Designing a nanobody against a DUF721 domain-containing protein

The target is a DUF721 domain-containing protein from Actinomycetota, or possibly one domain of it.

Target sequence: MESKYPTKINAEKNDLGINFSKSKKIDSYFSKNKYKWSDEISVGPVLNNTSVIYTESSRVKNLIELEEQKILIDIEKKAGVKLISIDVQILNNQQ

Starting nanobody: QVQLVESGGGMVQPGGSLRLSCAASGFSLINYYSSWVRRAPGKGPEWVSTINGRTGETSYADSVKGRFTISRDNAKNTLYLQMNSLKPEDTALYYCATHPVERPGSLTHWGQGTQVTVSS

Co-folded model of the target and the binder:
Amino acid sequence: MESKYPTKINAEKNDLGINFSKSKKIDSYFSKNKYKWSDEISVGPVLNNTSVIYTESSRVKNLIELEEQKILIDIEKKAGVKLISIDVQILNNQQ
Amino acid sequence: QVQLVESGGGMVQPGGSLRLSCAASGFSLINYYSSWVRRAPGKGPEWVSTINGRTGETSYADSVKGRFTISRDNAKNTLYLQMNSLKPEDTALYYCATHPVERPGSLTHWGQGTQVTVSS
């Protein structure tokens, strides 16, 4: 359980804000490096070195979370972007 | 209880303007990144814009840059999206979402969405 404020590393990096340049590189990465679920996601902002990814599918969220470390390593290798995590957000579907 | 309620959607002709609001209760927007995300018919979600509640730093998707302006009023605990020069491709259900500044990905909140329809 983390503290009520981030560690020294997290505090310094949590104030890095929104990184639009990294967001564009990650979007390009997923366009070039297709996963089975690549057409089911939208790449959002990078917030404090976390990539936000939107999907409608809990299955896709689970797949991404299971492979998160492999995806982070591949993004750094191929797109030059070092991320600390991926935040997959499920948009609530309309009935 | 934690709640986000979007409003201000409607029907408008191309070139028109709308202002969306997202009223937050149960938590303070100053401690969150707040985003607009939209979902067009037959498409998945698309990120639109994000603002840092504490600093006011903003970011926009290329498709809306120069036409849309995100803002917030921390005293009213409300997020806004001013949409100008609207195009038919802006037709979508617009959602607000919040991400804690300290821990993006935890305690994320979503609204129910407000419909924007741009039709000639």

The site includes target strand residues P45, L47, V52, Y54, D87, Q89 and L91, loop residues L16, I18, N48 and E56, and helical F20. Below, residues belong to the binder unless called the target's, and numbering runs sequentially along each chain, not by an antibody scheme.

All structures and binding outcomes here come from computation, not experiment. Each candidate is made from, and compared with, the best design so far, called the template.

What's V101L/R103N likely to do to binding? In CDR3, the V101 backbone hydrogen-bonds to target N48, while R103 has no lasting contact.

Prediction: Likely enhance it, and this becomes the template. L101 keeps the bond and N103 stays free, so the contacts don't explain the gain.

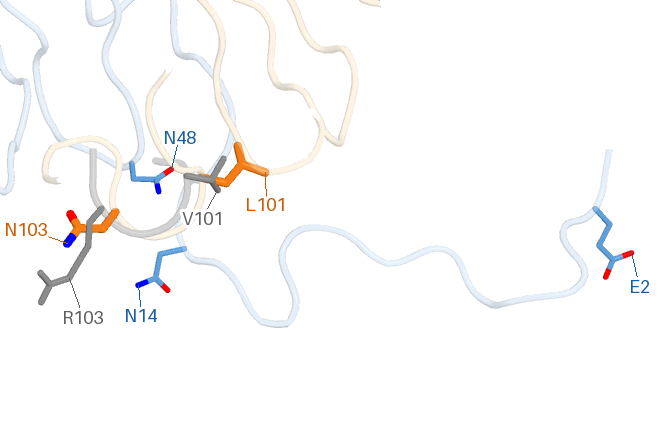
V101L/R103N near target E2, N14 and N48, with old side chains gray, new ones orange and target residues blue. Here and below, any dashes link polar atoms that lie close in one sampled model; the text follows the consensus of the predictions, so the two can differ.

What does Y33W/T50M/R54Q do to the strength of the complex? Y33 in CDR1 lies against target L16, I18 and L47, hydrogen-bonding to target N48 and the L16 backbone. In CDR2, T50 touches target I18 and P45, and R54 grazes target L16.

Prediction: Weakens it greatly, leaving no reliable pose. Extra bulk at 33 and 50 may crowd the interface.

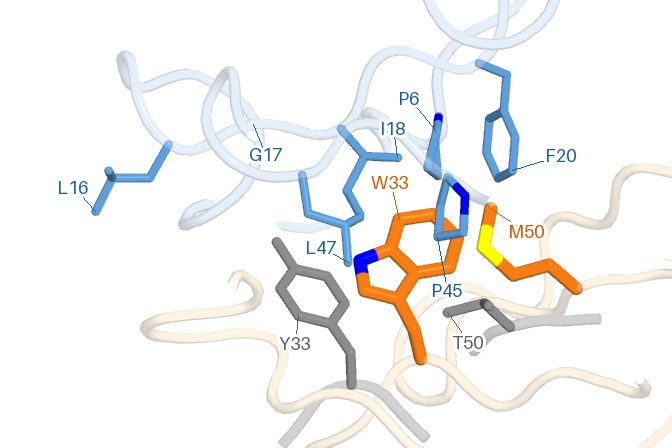
Y33W/T50M with target L16, I18, P45 and L47.

What is the expected affinity change for the T50M/E57M/H99K variant? T50 meets target I18 and P45, E57 in CDR2 hydrogen-bonds to the target I18 backbone, and H99 in CDR3 rests on target L47 and V52.

Prediction: A large decrease, with placement uncertain. Losing a hydrogen bond or putting a charge against hydrophobic residues could each contribute.

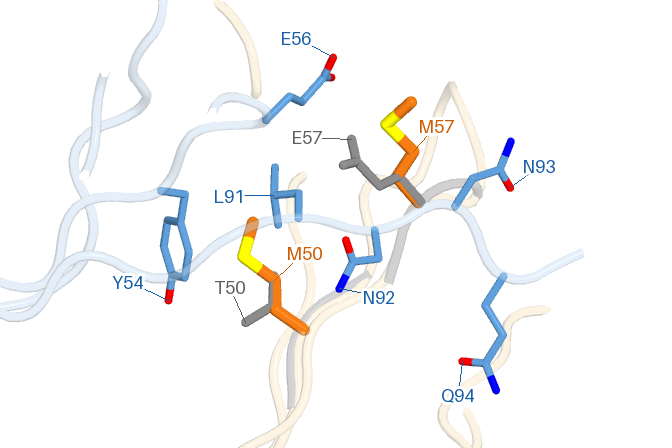
E57M/T50M near target Y54, E56 and L91, with the old binder overlaid on the new pose.

What happens to affinity when H99L/L101V/S106A is introduced into CDR3? H99 contacts target L47 and V52, L101 bonds to target N48, and S106 is free.

Prediction: Affinity falls. L99 and V101 only brush the target, which probably outweighs new contacts between framework W110 and target I90.

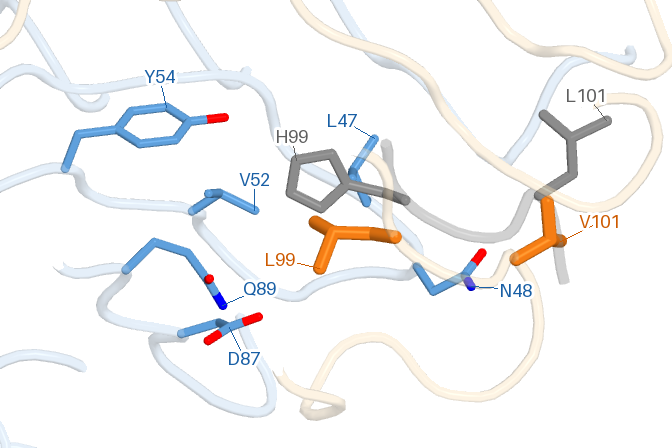
H99L/L101V with target L47, N48 and V52.

What's S106L alone likely to do to binding? The serine has no lasting partner.

Prediction: Likely nothing, so the template stays. Leucine also finds no partner in this pose.

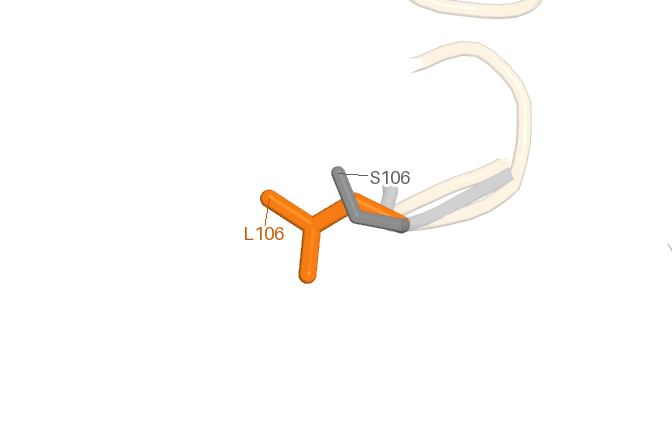
S106L, with no target residue close enough to draw.

What does H99T/N103R/S106A do to the strength of the complex? Only H99 engages the target, at its L47 and V52.

Prediction: Weakens it. T99 hydrogen-bonds to target Q89, apparently a poor exchange for the ring's packing.

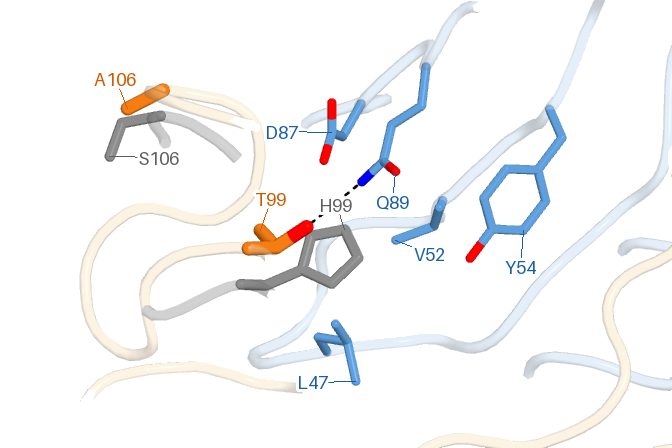
H99T/S106A with target L47, V52 and Q89.

What is the expected affinity change for Y33A? The tyrosine spans target L16, I18 and L47 and hydrogen-bonds to target L16 and N48.

Prediction: An increase, and Y33A is carried forward. A33 retains only target L47, and L101 loses its bond to target N48, but S35 now hydrogen-bonds to target Y54 and H99 packs against that ring. Removing bulk may let these neighbors settle closer, so even a well-connected side chain can be a hindrance.

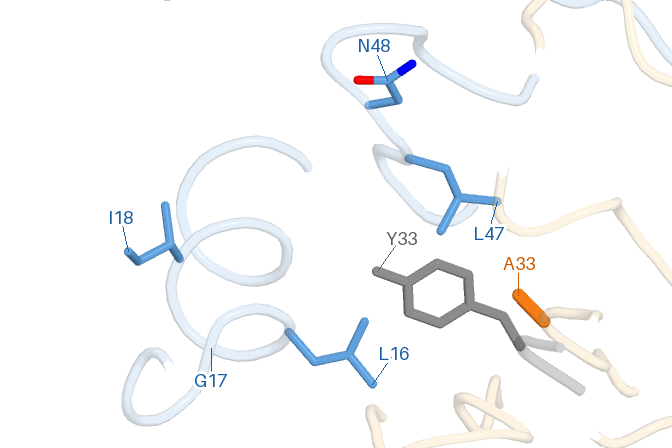
Y33A with target L16, I18, L47 and N48.

What happens to affinity with S35Y/T50V/S59F? S35 in CDR1 bonds to target Y54, T50 touches target P45, and S59 in CDR2 grazes target F20.

Prediction: Affinity falls sharply, and no dependable pose emerges. The added aromatic rings may not fit.

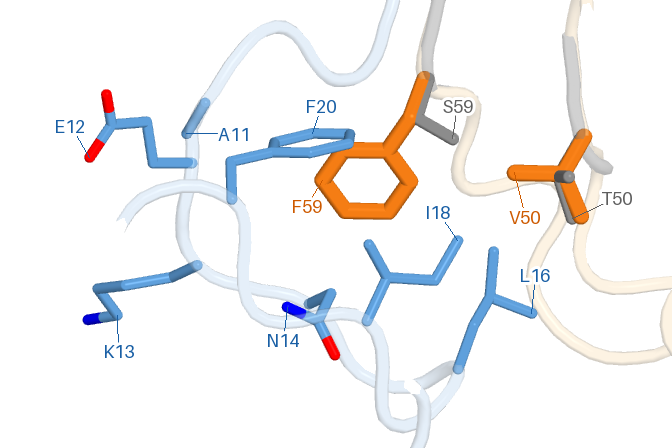
S59F/T50V near target L16, I18 and F20, with the old binder overlaid on the new pose.

What's S35L/T50V/S59V likely to do to binding? The same residues start beside target Y54, P45 and F20, respectively.

Prediction: Likely diminish it greatly. L35, V50 and V59 reach target P45, I18 and F20, but the bond to target Y54 disappears and framework P45 leaves target T55 and E56. Hydrophobic contact seems not to replace the small hydroxyl-bearing residues.

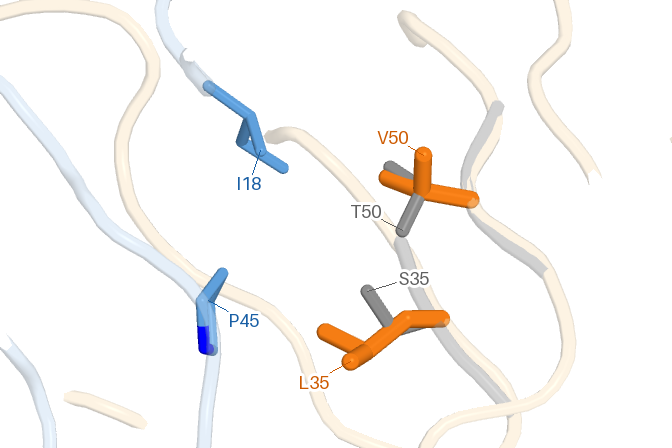
S35L/T50V near target I18 and P45, with the old binder overlaid on the new pose.

What does A33V/T58I/S106N do to the strength of the complex? A33 touches target L47, while T58 in CDR2 and S106 are free.

Prediction: Weakens it greatly. The contacts are unchanged and offer no explanation.

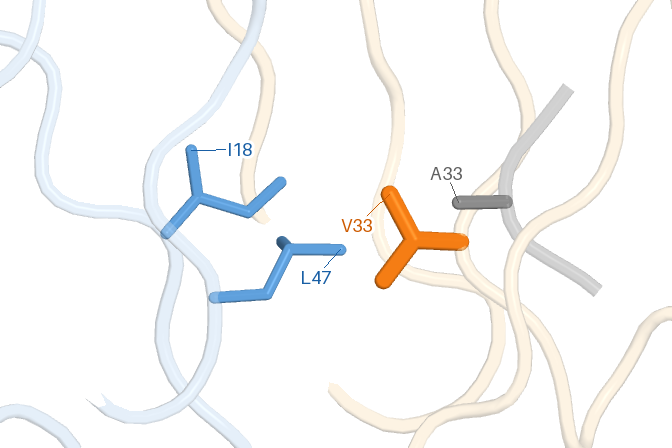
A33V with target I18 and L47.

What is the expected affinity change for G53P/L101I/L107R? Neither G53 in CDR2 nor the two CDR3 leucines hold a steady contact.

Prediction: An increase, giving a new template. In a shifted pose, I101 packs against target L16 and its backbone bonds to target N48, P53 grazes target I18, and R107 stays free. T50 and E57 gain target F20, while S35 loses its bond to target Y54. The new packing may explain the gain, though no mutation is isolated.

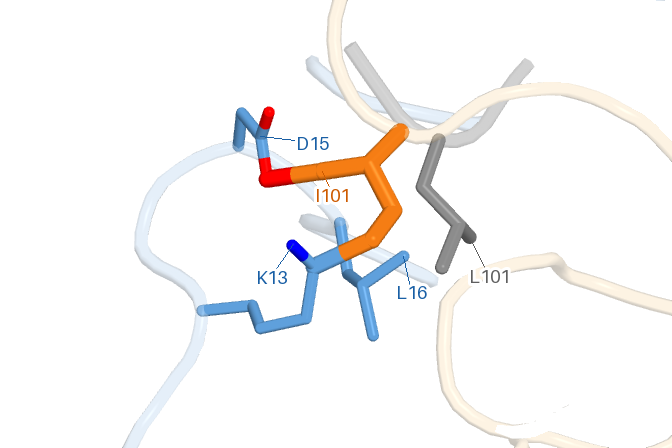
L101I with target K13, D15 and L16.

What happens to affinity when S35T/N52E/T58A is introduced? S35 brushes target P45 and Y54, N52 in CDR2 rests on target I18, and T58 grazes target F20.

Prediction: Affinity holds steady, and the template stays. T35 and A58 keep their light contacts. E52 loosens from target I18 and some packing elsewhere goes, at no evident net cost.

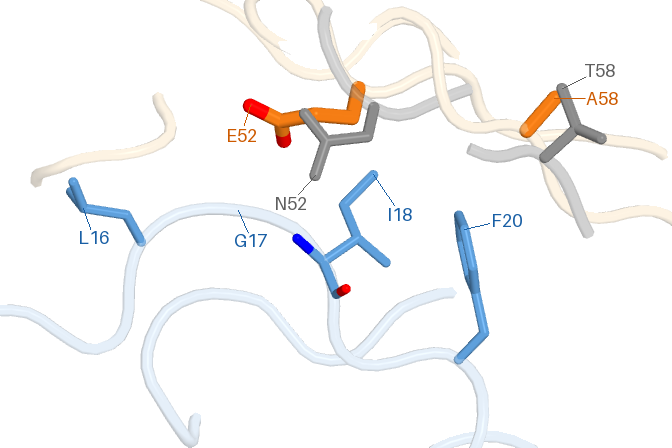
N52E/T58A with target L16, I18 and F20.

What's E57V/H99Y/I101V likely to do to binding? E57 touches target F20, H99 contacts target L47 and V52 and hydrogen-bonds to target Y54, and I101 holds target L16 and N48.

Prediction: Likely diminish it greatly, with no trustworthy pose. Altering three engaged residues together may disrupt too much.

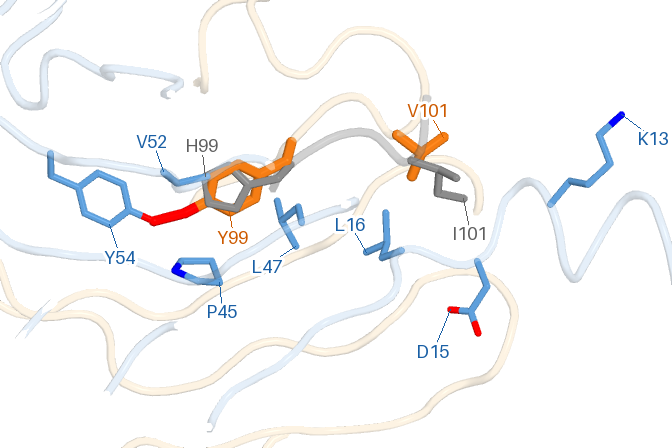
H99Y/I101V with target L16, L47, V52 and Y54.

What does S35G/P53K/E102D do to the strength of the complex? S35 skims target P45 and Y54, P53 skims target I18, and E102 in CDR3 is free.

Prediction: Weakens it greatly, leaving the pose unresolved. Little direct contact is at stake, so adding glycine and removing proline may instead loosen the loops.

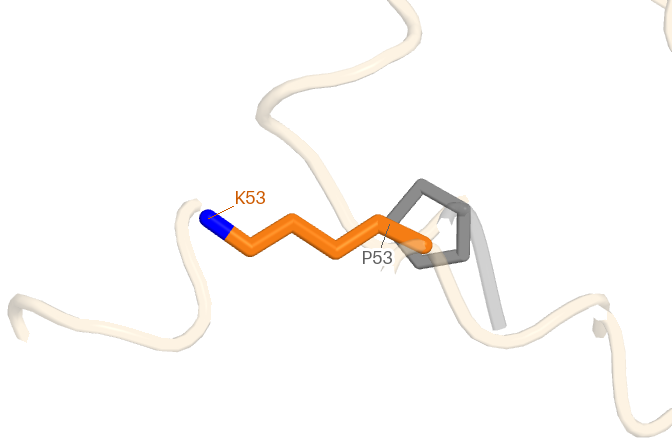
P53K, with the old binder overlaid on the new pose and no target residue close enough to draw.

What is the expected affinity change for H99D/I101L/N103R? H99 sits against target L47, V52 and Y54, I101 holds target L16 and N48, and N103 is free.

Prediction: A large decrease. The pose moves, L101 trades target L16 for I18, and W110 loses a hydrogen bond to target Q89. D99 keeps target L47 but lies near target D87, where the negative charges probably repel.

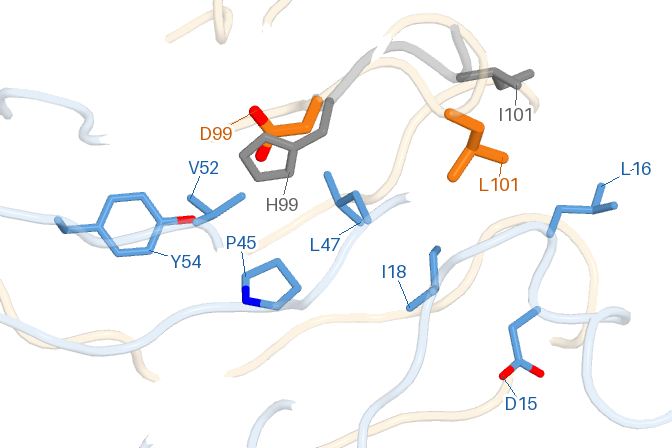
H99D/I101L with target L16, I18, L47 and Y54.

What happens to affinity with N52E alone? The asparagine lies against target I18.

Prediction: Affinity falls. E52 merely brushes target L47 in a shifted pose, and R54 and I101 both lose target L16. The longer, charged side chain seems ill suited to target I18, though its cost depends on context, since S35T/N52E/T58A is neutral.

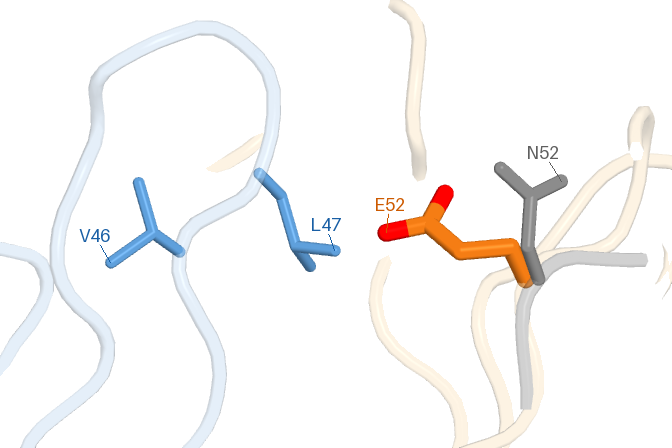
N52E near target V46 and L47, with the old binder overlaid on the new pose.

What's T58A/P100S/S106L likely to do to binding? T58 grazes target F20, while P100 and S106 in CDR3 lack steady partners.

Prediction: Likely enhance it, and all three mutations are kept. The pose shifts, L106 nestles against target L47, T50 and D87, and A33 moves from target L47 to I18. A58 and S100 add no contacts. Since S106L alone is neutral in an earlier template, P100S or the intervening mutations may bring the leucine within reach.

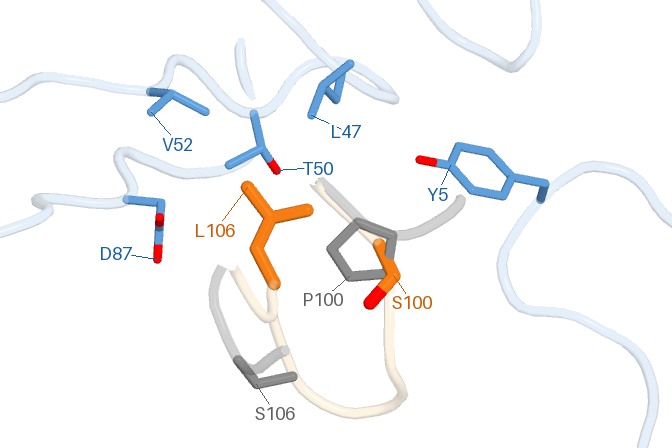
S106L/P100S near target L47, T50 and D87, with the old binder overlaid on the new pose.

What does T50F/R54Q/E102Y do to the strength of the complex? T50 touches target F20 and P45, R54 lies along target N14 and L16, and E102 is free.

Prediction: Weakens it greatly. F50 reaches target I18, P45 and L47, Q54 keeps only target L16, and Y102 stays free. The bulky F50 may drive the accompanying shift, which pulls framework R39 from target N92 and N93.

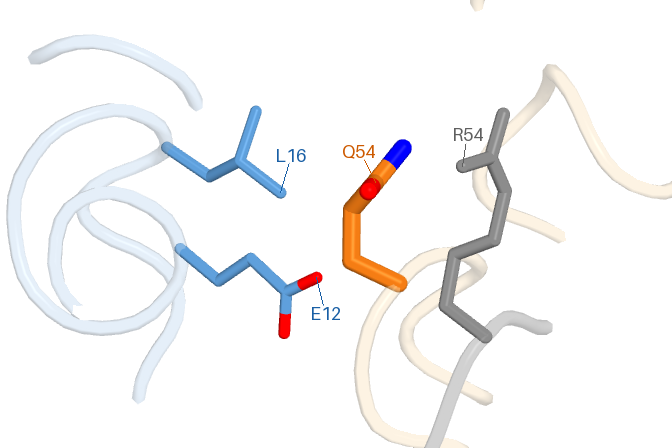
R54Q near target E12 and L16, with the old binder overlaid on the new pose.

What is the expected affinity change for A33Y? The alanine now touches target I18.

Prediction: A large decrease. Y33 covers target G17, I18 and L47, but the binder shifts, T50 loses target F20, and R39 loses target N92 and N93. Bulk here again appears to cost contacts elsewhere.

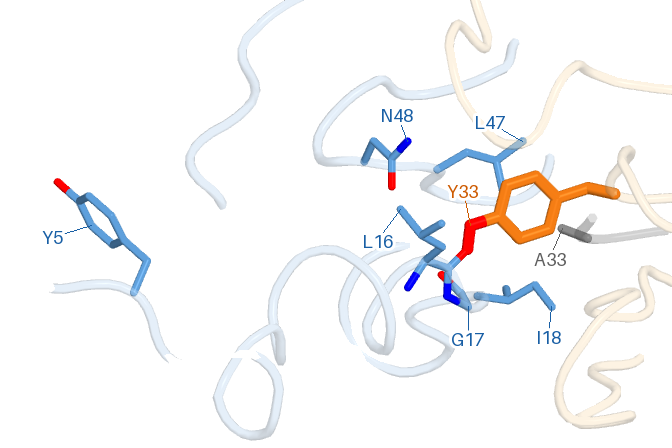
A33Y with target G17, I18 and L47.

The best design overall carries Y33A/G53P/T58A/P100S/V101I/R103N/S106L/L107R. Its interface is confidently modelled, and it is predicted to bind far better than the start.

Final sequence: QVQLVESGGGMVQPGGSLRLSCAASGFSLINYASSWVRRAPGKGPEWVSTINPRTGEASYADSVKGRFTISRDNAKNTLYLQMNSLKPEDTALYYCATHSIENPGLRTHWGQGTQVTVSS

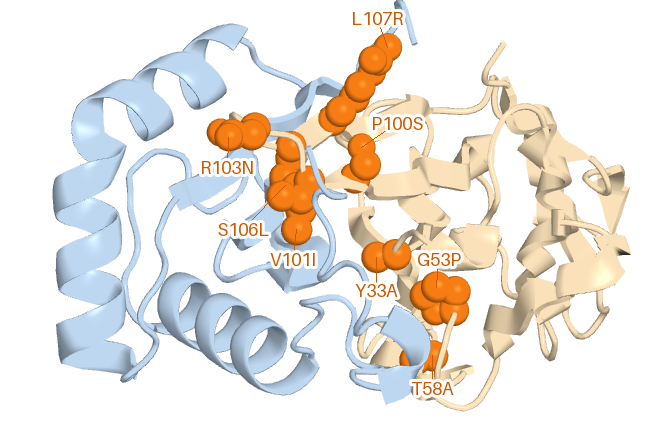
The final complex, with the target pale blue, the binder pale orange and side chains that differ from the start as orange spheres.

What does this target want from a binder? The predictions favor hydrophobic cover for its strands. Framework V37, P45, W47, Y95 and W110 surround target Y54 and L91, while R39 forms a salt bridge with target E56, though no candidate varies these positions. In CDR3, they favor histidine at 99 and, when the pose allows, leucine at 106 against target L47, with isoleucine at 101 beside target N48.

Toward target L16, I18 and F20, the predictions favor compact residues: alanine at 33, threonine at 50, asparagine at 52 and proline at 53. Single mutations argue against tyrosine at 33 and glutamate at 52. Combined mutations suggest, less firmly, avoiding hydrophobic replacements at 50, loss of the small hydroxyl-bearing side chain at 35, and any replacement of H99, particularly an acidic one near target D87.